Client: The target is the flagellar FliJ protein from Streptococcus: MIDQEIWKKRRQLEELEEDYYRSRKKIENEKEECDYRLNDLHRMLEGKHTVASHMLSQIEGDTSMLHYRLNQLATDFSQQMDLAYRKRLDQLETEEIKAKQKYSREYRELDEELTRILAKQRHIQDKRE

The starting design is a 63-residue minibinder: MIAFLFFLFIKIFVPDLKSYISSDDDDDDDTSEELFIVLRKFGRNLSDFAKEVKKFDRDRHRR

Folding the sequences together gives this model.
Amino acid sequence: MIDQEIWKKRRQLEELEEDYYRSRKKIENEKEECDYRLNDLHRMLEGKHTVASHMLSQIEGDTSMLHYRLNQLATDFSQQMDLAYRKRLDQLETEEIKAKQKYSREYRELDEELTRILAKQRHIQDKRE
Amino acid sequence: MIAFLFFLFIKIFVPDLKSYISSDDDDDDDTSEELFIVLRKFGRNLSDFAKEVKKFDRDRHRR
Repeated sequence: MIDQEIWKKRRQLEELEEDYYRSRKKIENEKEECDYRLNDLHRMLEGKHTVASHMLSQIEGDTSMLHYRLNQLATDFSQQMDLAYRKRLDQLETEEIKAKQKYSREYRELDEELTRILAKQRHIQDKRE
Repeated sequence: MIAFLFFLFIKIFVPDLKSYISSDDDDDDDTSEELFIVLRKFGRNLSDFAKEVKKFDRDRHRR
């Protein structure tokens, strides 16, 4: 009876730790994916910008205003991409904080319950004297 | 004419970016929706810019 309670609480602690580890790993993987995607988008944009800029340089006349507008368009788009991914990264950071707080709270609750059960076991054992 | 080639290049630019964004994650999260909005705005601005380049090249050839 009391031994079954102890075993059950220890199992609940193990499951809690496993759940937290999986949640942390999922969040970490999602952060890495964001970094990969953002870098790939920047690389693609830089490639397209380079080609576009080169084409503008082949047009006769003073193309300085055209280059300025192209650069402005590329910069604006790049900043909006960065903003979108920054918002996602901020959401993931918030999820990480919430997951840690939930884990810490639930771990403390289960550990306190286990401590009470172990105190009961010791009391029962002392009675056998 | 270089302006025509520039216009053709611009017509490929936005679909390449759209294909990249769409094909990677079928996640309907806020990031994907924001990227599509940003991409549509960028596409309209690029289209307008391509017309501006075409006009610049045309105006020089009037003489």

Where does it sit?

Consultant: Its two helices lie along a mostly helical site. Target L41, M44, M55, L56, L66, L73, F77 and M81 offer hydrophobic surface, while target R37, K48, R69, K87 and R88 add positive charge. All structures and binding effects here come from computation, not measurement.

Client: The first variant has I2M, E34S, L46M and E52R. Binder I2 rests on target Q58 and I59, binder L46 grazes target L73, and the glutamates pair with target K87 and R69. Does this favour or disfavour binding?

Consultant: It is predicted to do neither, so the start remains our template, the best design so far. Both salt bridges go, binder R52 meets like-charged target R69, and binder M2 keeps only target Q58. Closer packing of binder M46 against target L73 may compensate.

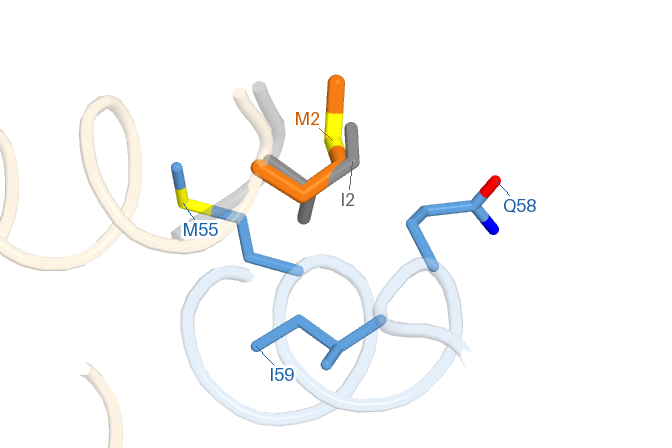
I2M is shown beside target M55, Q58 and I59, with the old side chain gray, the new one orange and target residues blue. The close-ups each come from a single predicted structure, whose polar contacts are dashed; some don't hold up in repeat predictions, and the text doesn't count them.

Client: Binder F13 touches target L45 and K48. Binder Y20 lies against target D40, L41 and M44, hydrogen-bonding to the aspartate. Is binding worse after F13M and Y20F?

Consultant: No, it is predicted to bind better, and both substitutions enter the template. The methionine keeps target K48, while binder F42 picks up target L45. The phenylalanine retains the tyrosine's packing, suggesting the hydrogen bond is dispensable, though neither substitution can be credited alone.

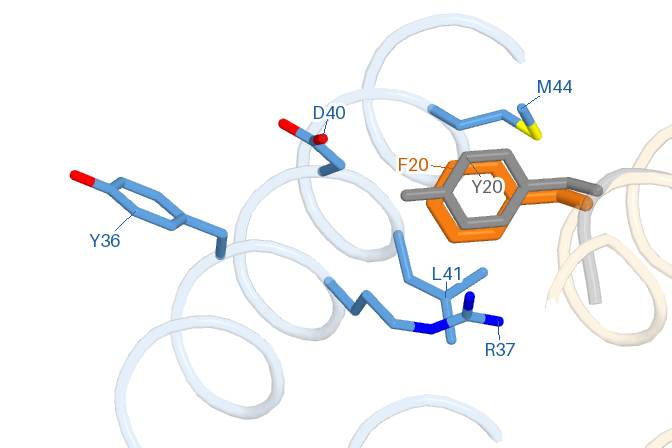
Y20F is shown with target Y36, R37, D40, L41 and M44.

Client: F20Y restores tyrosine over that patch, and L35M replaces a leucine touching target M81, A84 and Y85. Gain, loss, or wash?

Consultant: A predicted wash, so the template stands. Both residues keep the same partners, and the hydrogen bond to target D40 does not return. Either aromatic ring seems acceptable there.

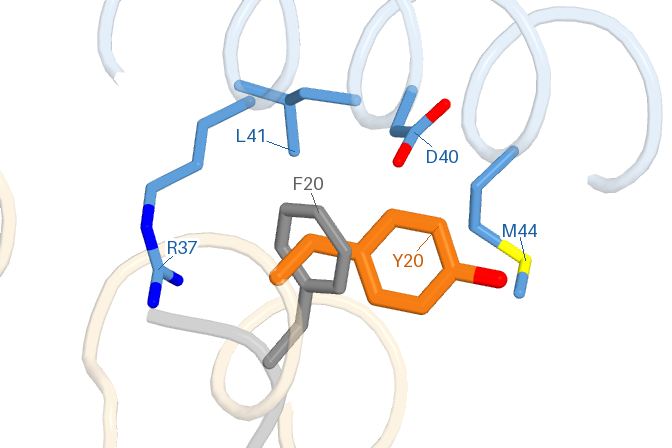
F20Y is shown with target R37, D40, L41 and M44.

Client: Binder L5 only brushes target M55, and binder S23 has no lasting contact. How do L5Q and S23D affect the bound state?

Consultant: Its modelled stability is about the same, and neither is kept. The glutamine stays peripheral. Binder D23 gains a salt bridge to target R37 as binder D24 loses its own, probably an even trade.

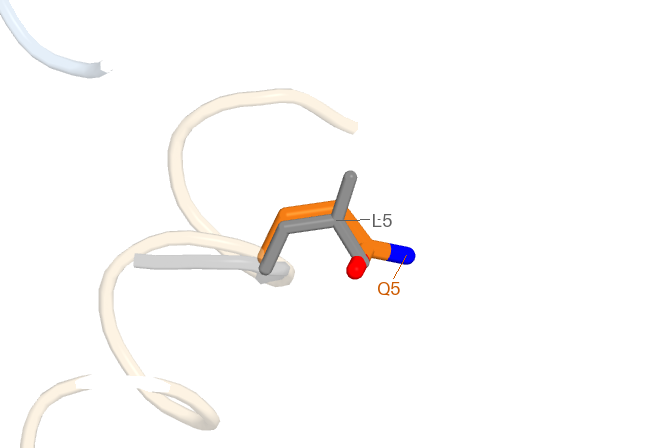
L5Q is shown with no target residue near enough to draw.

Client: Next come F6L, M13W, F20Q and V53W. Binder F6 covers target A52, M55 and L56; the methionine meets target K48; binder F20 covers target D40, L41 and M44; and the valine meets target L56 and L66. Is binding favoured?

Consultant: It is strongly disfavoured in the prediction, and the template stays. No reliable bound arrangement emerges, so contacts cannot explain it. Removing two interface rings while inserting two bulky tryptophans plausibly spoils the fit.

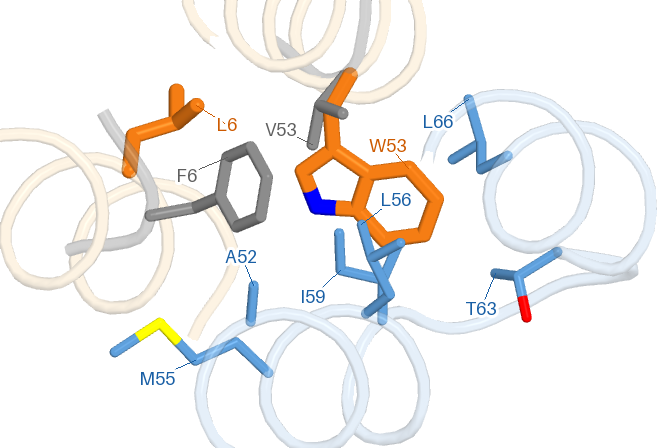
V53W and F6L are overlaid on the template's pose, with target A52, M55, L56, I59, T63 and L66.

Client: Is the binder worse with M13D, E34H, F42Y and E52K? The methionine touches target K48, the phenylalanine target L45, L73 and F77, and the glutamates pair with target K87 and R69.

Consultant: Yes, predicted binding is far worse, so none is kept. The binder cannot be placed with confidence. Adding polar groups near hydrophobic surface while removing two salt-bridging acids may be responsible.

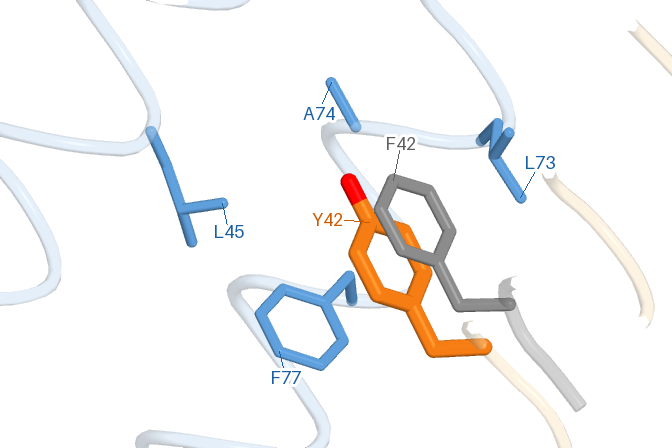
F42Y is shown with target L45, L73, A74 and F77.

Client: Binder D24, in the loop, pairs with target R37 but sits near like-charged target E33. Binder T31 grazes target A84 and R88. Are D24S and T31F a gain, loss, or wash?

Consultant: A computed gain, and both join the template. The new ring contacts target C34, R37, A84, Y85 and R88, while binder D29 and S32 make polar contacts with target R37. Fuller packing and relief of charge repulsion could both contribute.

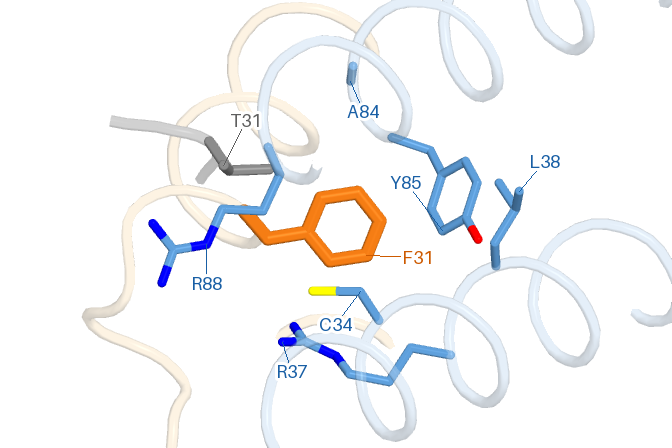
T31F is shown with target C34, R37, L38, A84, Y85 and R88.

Client: How would you characterise L17R with D30E? The leucine sits against target M44 and F77, and the aspartate skims target R88 and Q91.

Consultant: The modelled bound state is greatly destabilised, so the template stays. The arginine finds no steady partner, the glutamate only brushes target Q91, and binder D16 loses its salt bridge to target K48. A charge probably suits the leucine's hydrophobic patch poorly.

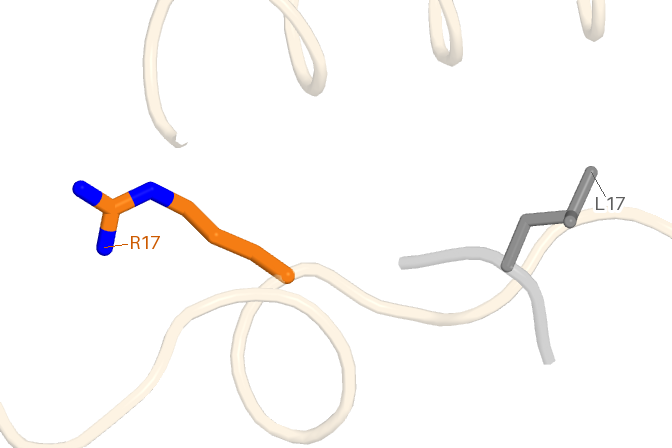
L17R is shown with the old binder laid onto the new pose and no target residue close enough to draw.

Client: Do P15A, L35Q, F56H and R60E favour binding? The proline has no steady contact, and the leucine touches target L41 and M81. The phenylalanine meets target I59, G61, D62, T63 and L66, and the arginine pairs with target E60.

Consultant: They favour it in the prediction, and all four enter the template. Binder Q35 hydrogen-bonds to target Y85, binder H56 to the backbone of target E60, and binder D26 now pairs with target R88. These gains may outweigh the arginine's lost salt bridge; its replacement still touches target E60 and G61. The alanine makes no contact but may steady the first helix.

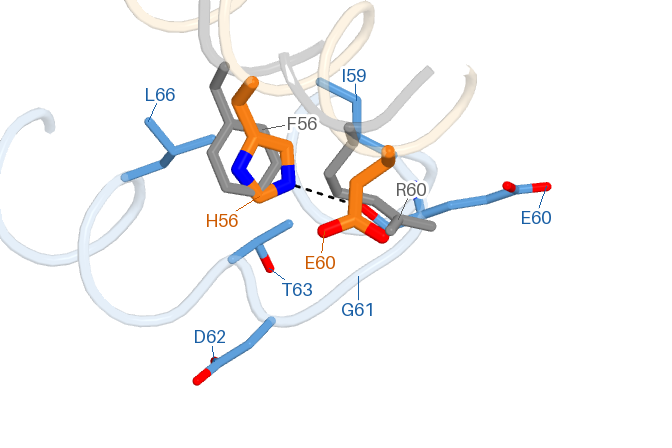
F56H and R60E are shown with target I59, E60, G61, D62, T63 and L66.

Client: Binder F9 covers target K48, V51, A52 and M55, and binder F49 covers target L56, L66, R69, L70 and L73. Is binding worse after F9N and F49L?

Consultant: No, it is expected to be about the same, and the template holds. The asparagine keeps only target M55, while the leucine keeps target L66, L70 and L73. Neither ring seems essential, despite its broad contact.

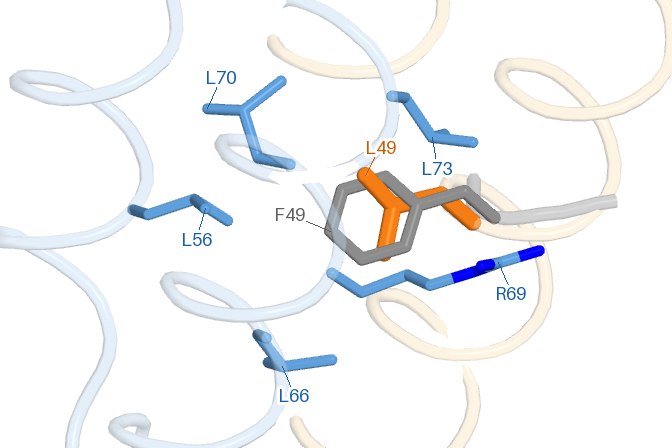
F49L is shown with target L56, L66, R69, L70 and L73.

Client: A quick check on K11L and V38I: the lysine has no regular partner, and the valine touches target F77, Q80 and M81. Gain, loss, or wash?

Consultant: A wash by prediction, so neither is adopted. Isoleucine reaches the same residues and leucine stays off the interface, so the added hydrophobicity apparently buys little.

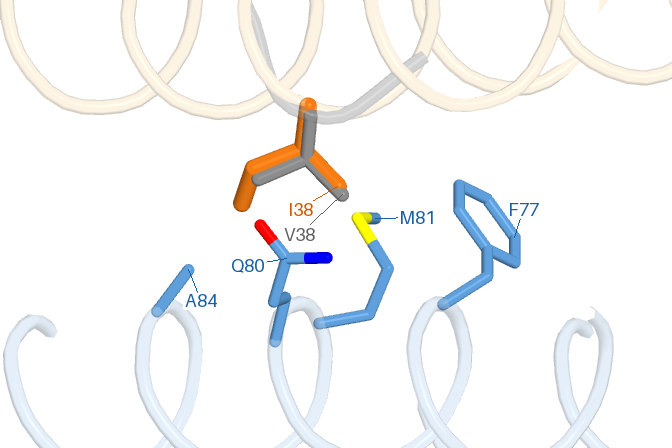
V38I is shown with target F77, Q80, M81 and A84.

Client: What do D26S, F49I, E52M and E60D do to the bound state? Binder D26 and E52 pair with target R88 and R69 respectively, binder F49 covers that leucine cluster, and binder E60 touches target E60 and G61.

Consultant: Its computed stability hardly changes, and the template stays. Both salt bridges go and binder D60 lies near like-charged target E60. Retained packing may cushion this: the isoleucine holds target R69, L70 and L73, and the methionine target L66.

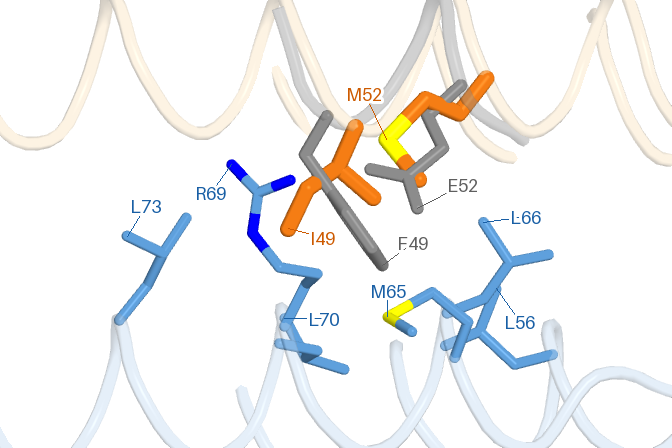
F49I and E52M are shown with target L56, M65, L66, R69, L70 and L73.

Client: Binder S24 grazes target R37, and binder Q35 touches target M81 and hydrogen-bonds to target Y85. Do S24D and Q35S favour or disfavour binding?

Consultant: They are predicted to disfavour it and are dropped. The aspartate finds no steady partner, the short serine loses target Y85, and binder F20 loses a backbone hydrogen bond to target R37. The previous variant also loses that contact with target Y85 without penalty, so it is unlikely to be the whole explanation.

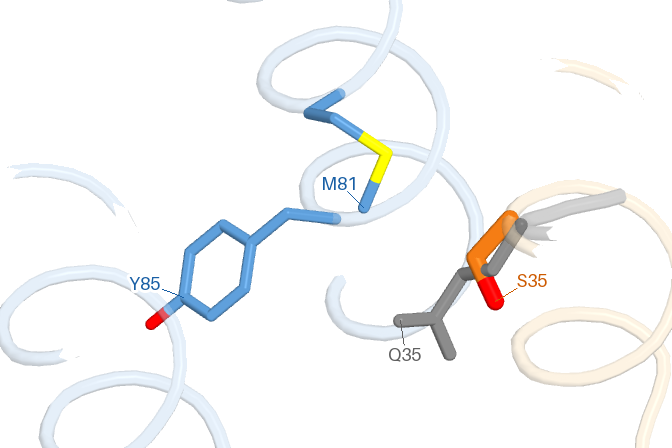
Q35S is shown with target M81 and Y85.

Client: Binder D16 and E34 form salt bridges with target K48 and K87 respectively. Is the binder worse after D16L and E34R?

Consultant: Yes, far worse in the model, so the template stands. The leucine scarcely reaches target K48, the arginine faces like-charged target K87, and binder D26 loses its bridge to target R88. Since E34S appears in a neutral variant, charge reversal, losing binder D16, or both probably matter more than the bridge to target K87 alone.

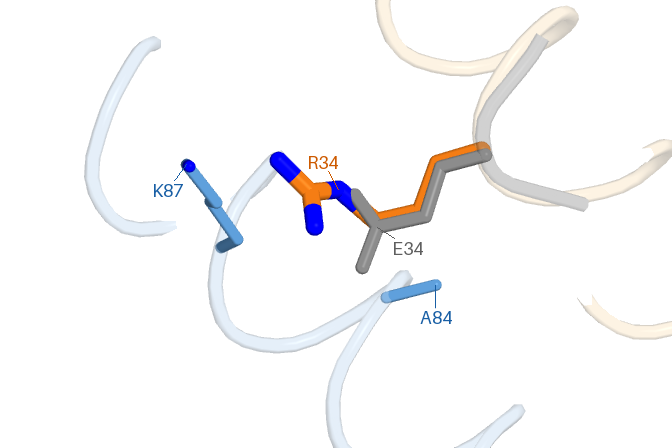
E34R is shown with target A84 and K87.

Client: Consider L5K, F9L, K41R and V53P. Binder L5 and K41 skim target M55 and Q80 respectively, binder F9 covers target K48, V51, A52 and M55, and the valine meets target L56 and L66. Gain, loss, or wash?

Consultant: A large predicted loss, and nothing carries forward. The placement is too uncertain to read contacts. Proline is the likeliest cause, since it can disrupt the second helix where it meets the target.

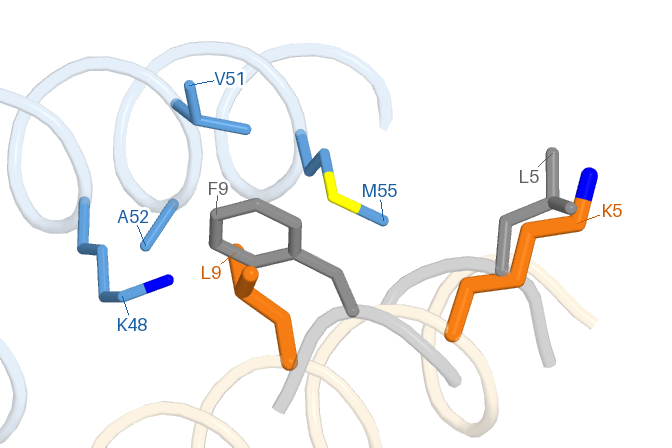
F9L and L5K are shown with target K48, V51, A52 and M55.

Client: How does pairing F9N with V38I affect the bound state? The ring covers the patch just described, and the valine meets target F77, Q80 and M81.

Consultant: Predicted stability is essentially unaltered, and the template stays. Again asparagine keeps only target M55 and isoleucine keeps the valine's partners, suggesting both positions have some latitude.

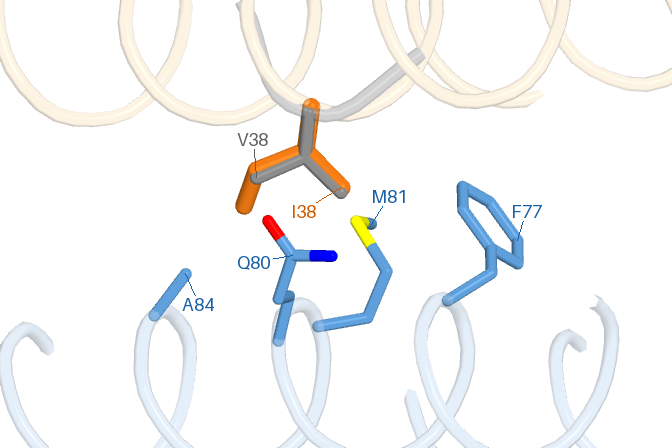
V38I is shown beside target F77, Q80, M81 and A84.

Client: Which design is best overall?

Consultant: The template carrying F13M, P15A, Y20F, D24S, T31F, L35Q, F56H and R60E. It is predicted to bind far better than the start, with a confidently modelled interface: MIAFLFFLFIKIMVADLKSFISSSDDDDDDFSEEQFIVLRKFGRNLSDFAKEVKKHDRDEHRR

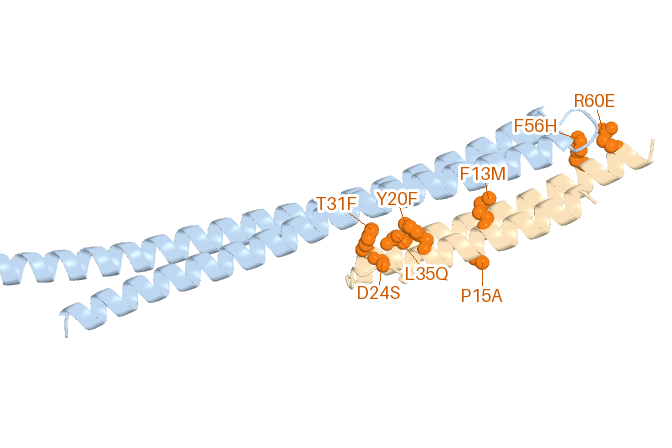
The whole complex shows the target in pale blue, the binder in pale orange and side chains differing from the start as orange spheres.

Client: What does this target want from a binder?

Consultant: The predictions favour a continuous hydrophobic face built from binder F6, L17, V38, F42, F49 and V53, with aromatic rings at binder positions 20 and 31. Binder position 49 also accepts leucine or isoleucine, 38 accepts isoleucine, and 9 can lose its ring.

Around that face, they favour acids at binder 16, 26, 28 and 34, opposite target K48, R88 and K87, and hydrogen-bonding side chains at binder 35 and 56, though not every polar contact is needed. Substitutions come in groups here, so individual blame is inferred, but the predictions argue against charge at binder 13 or 17, arginine at 34, proline or tryptophan at 53, and stripping the acids from 16 and 34 together.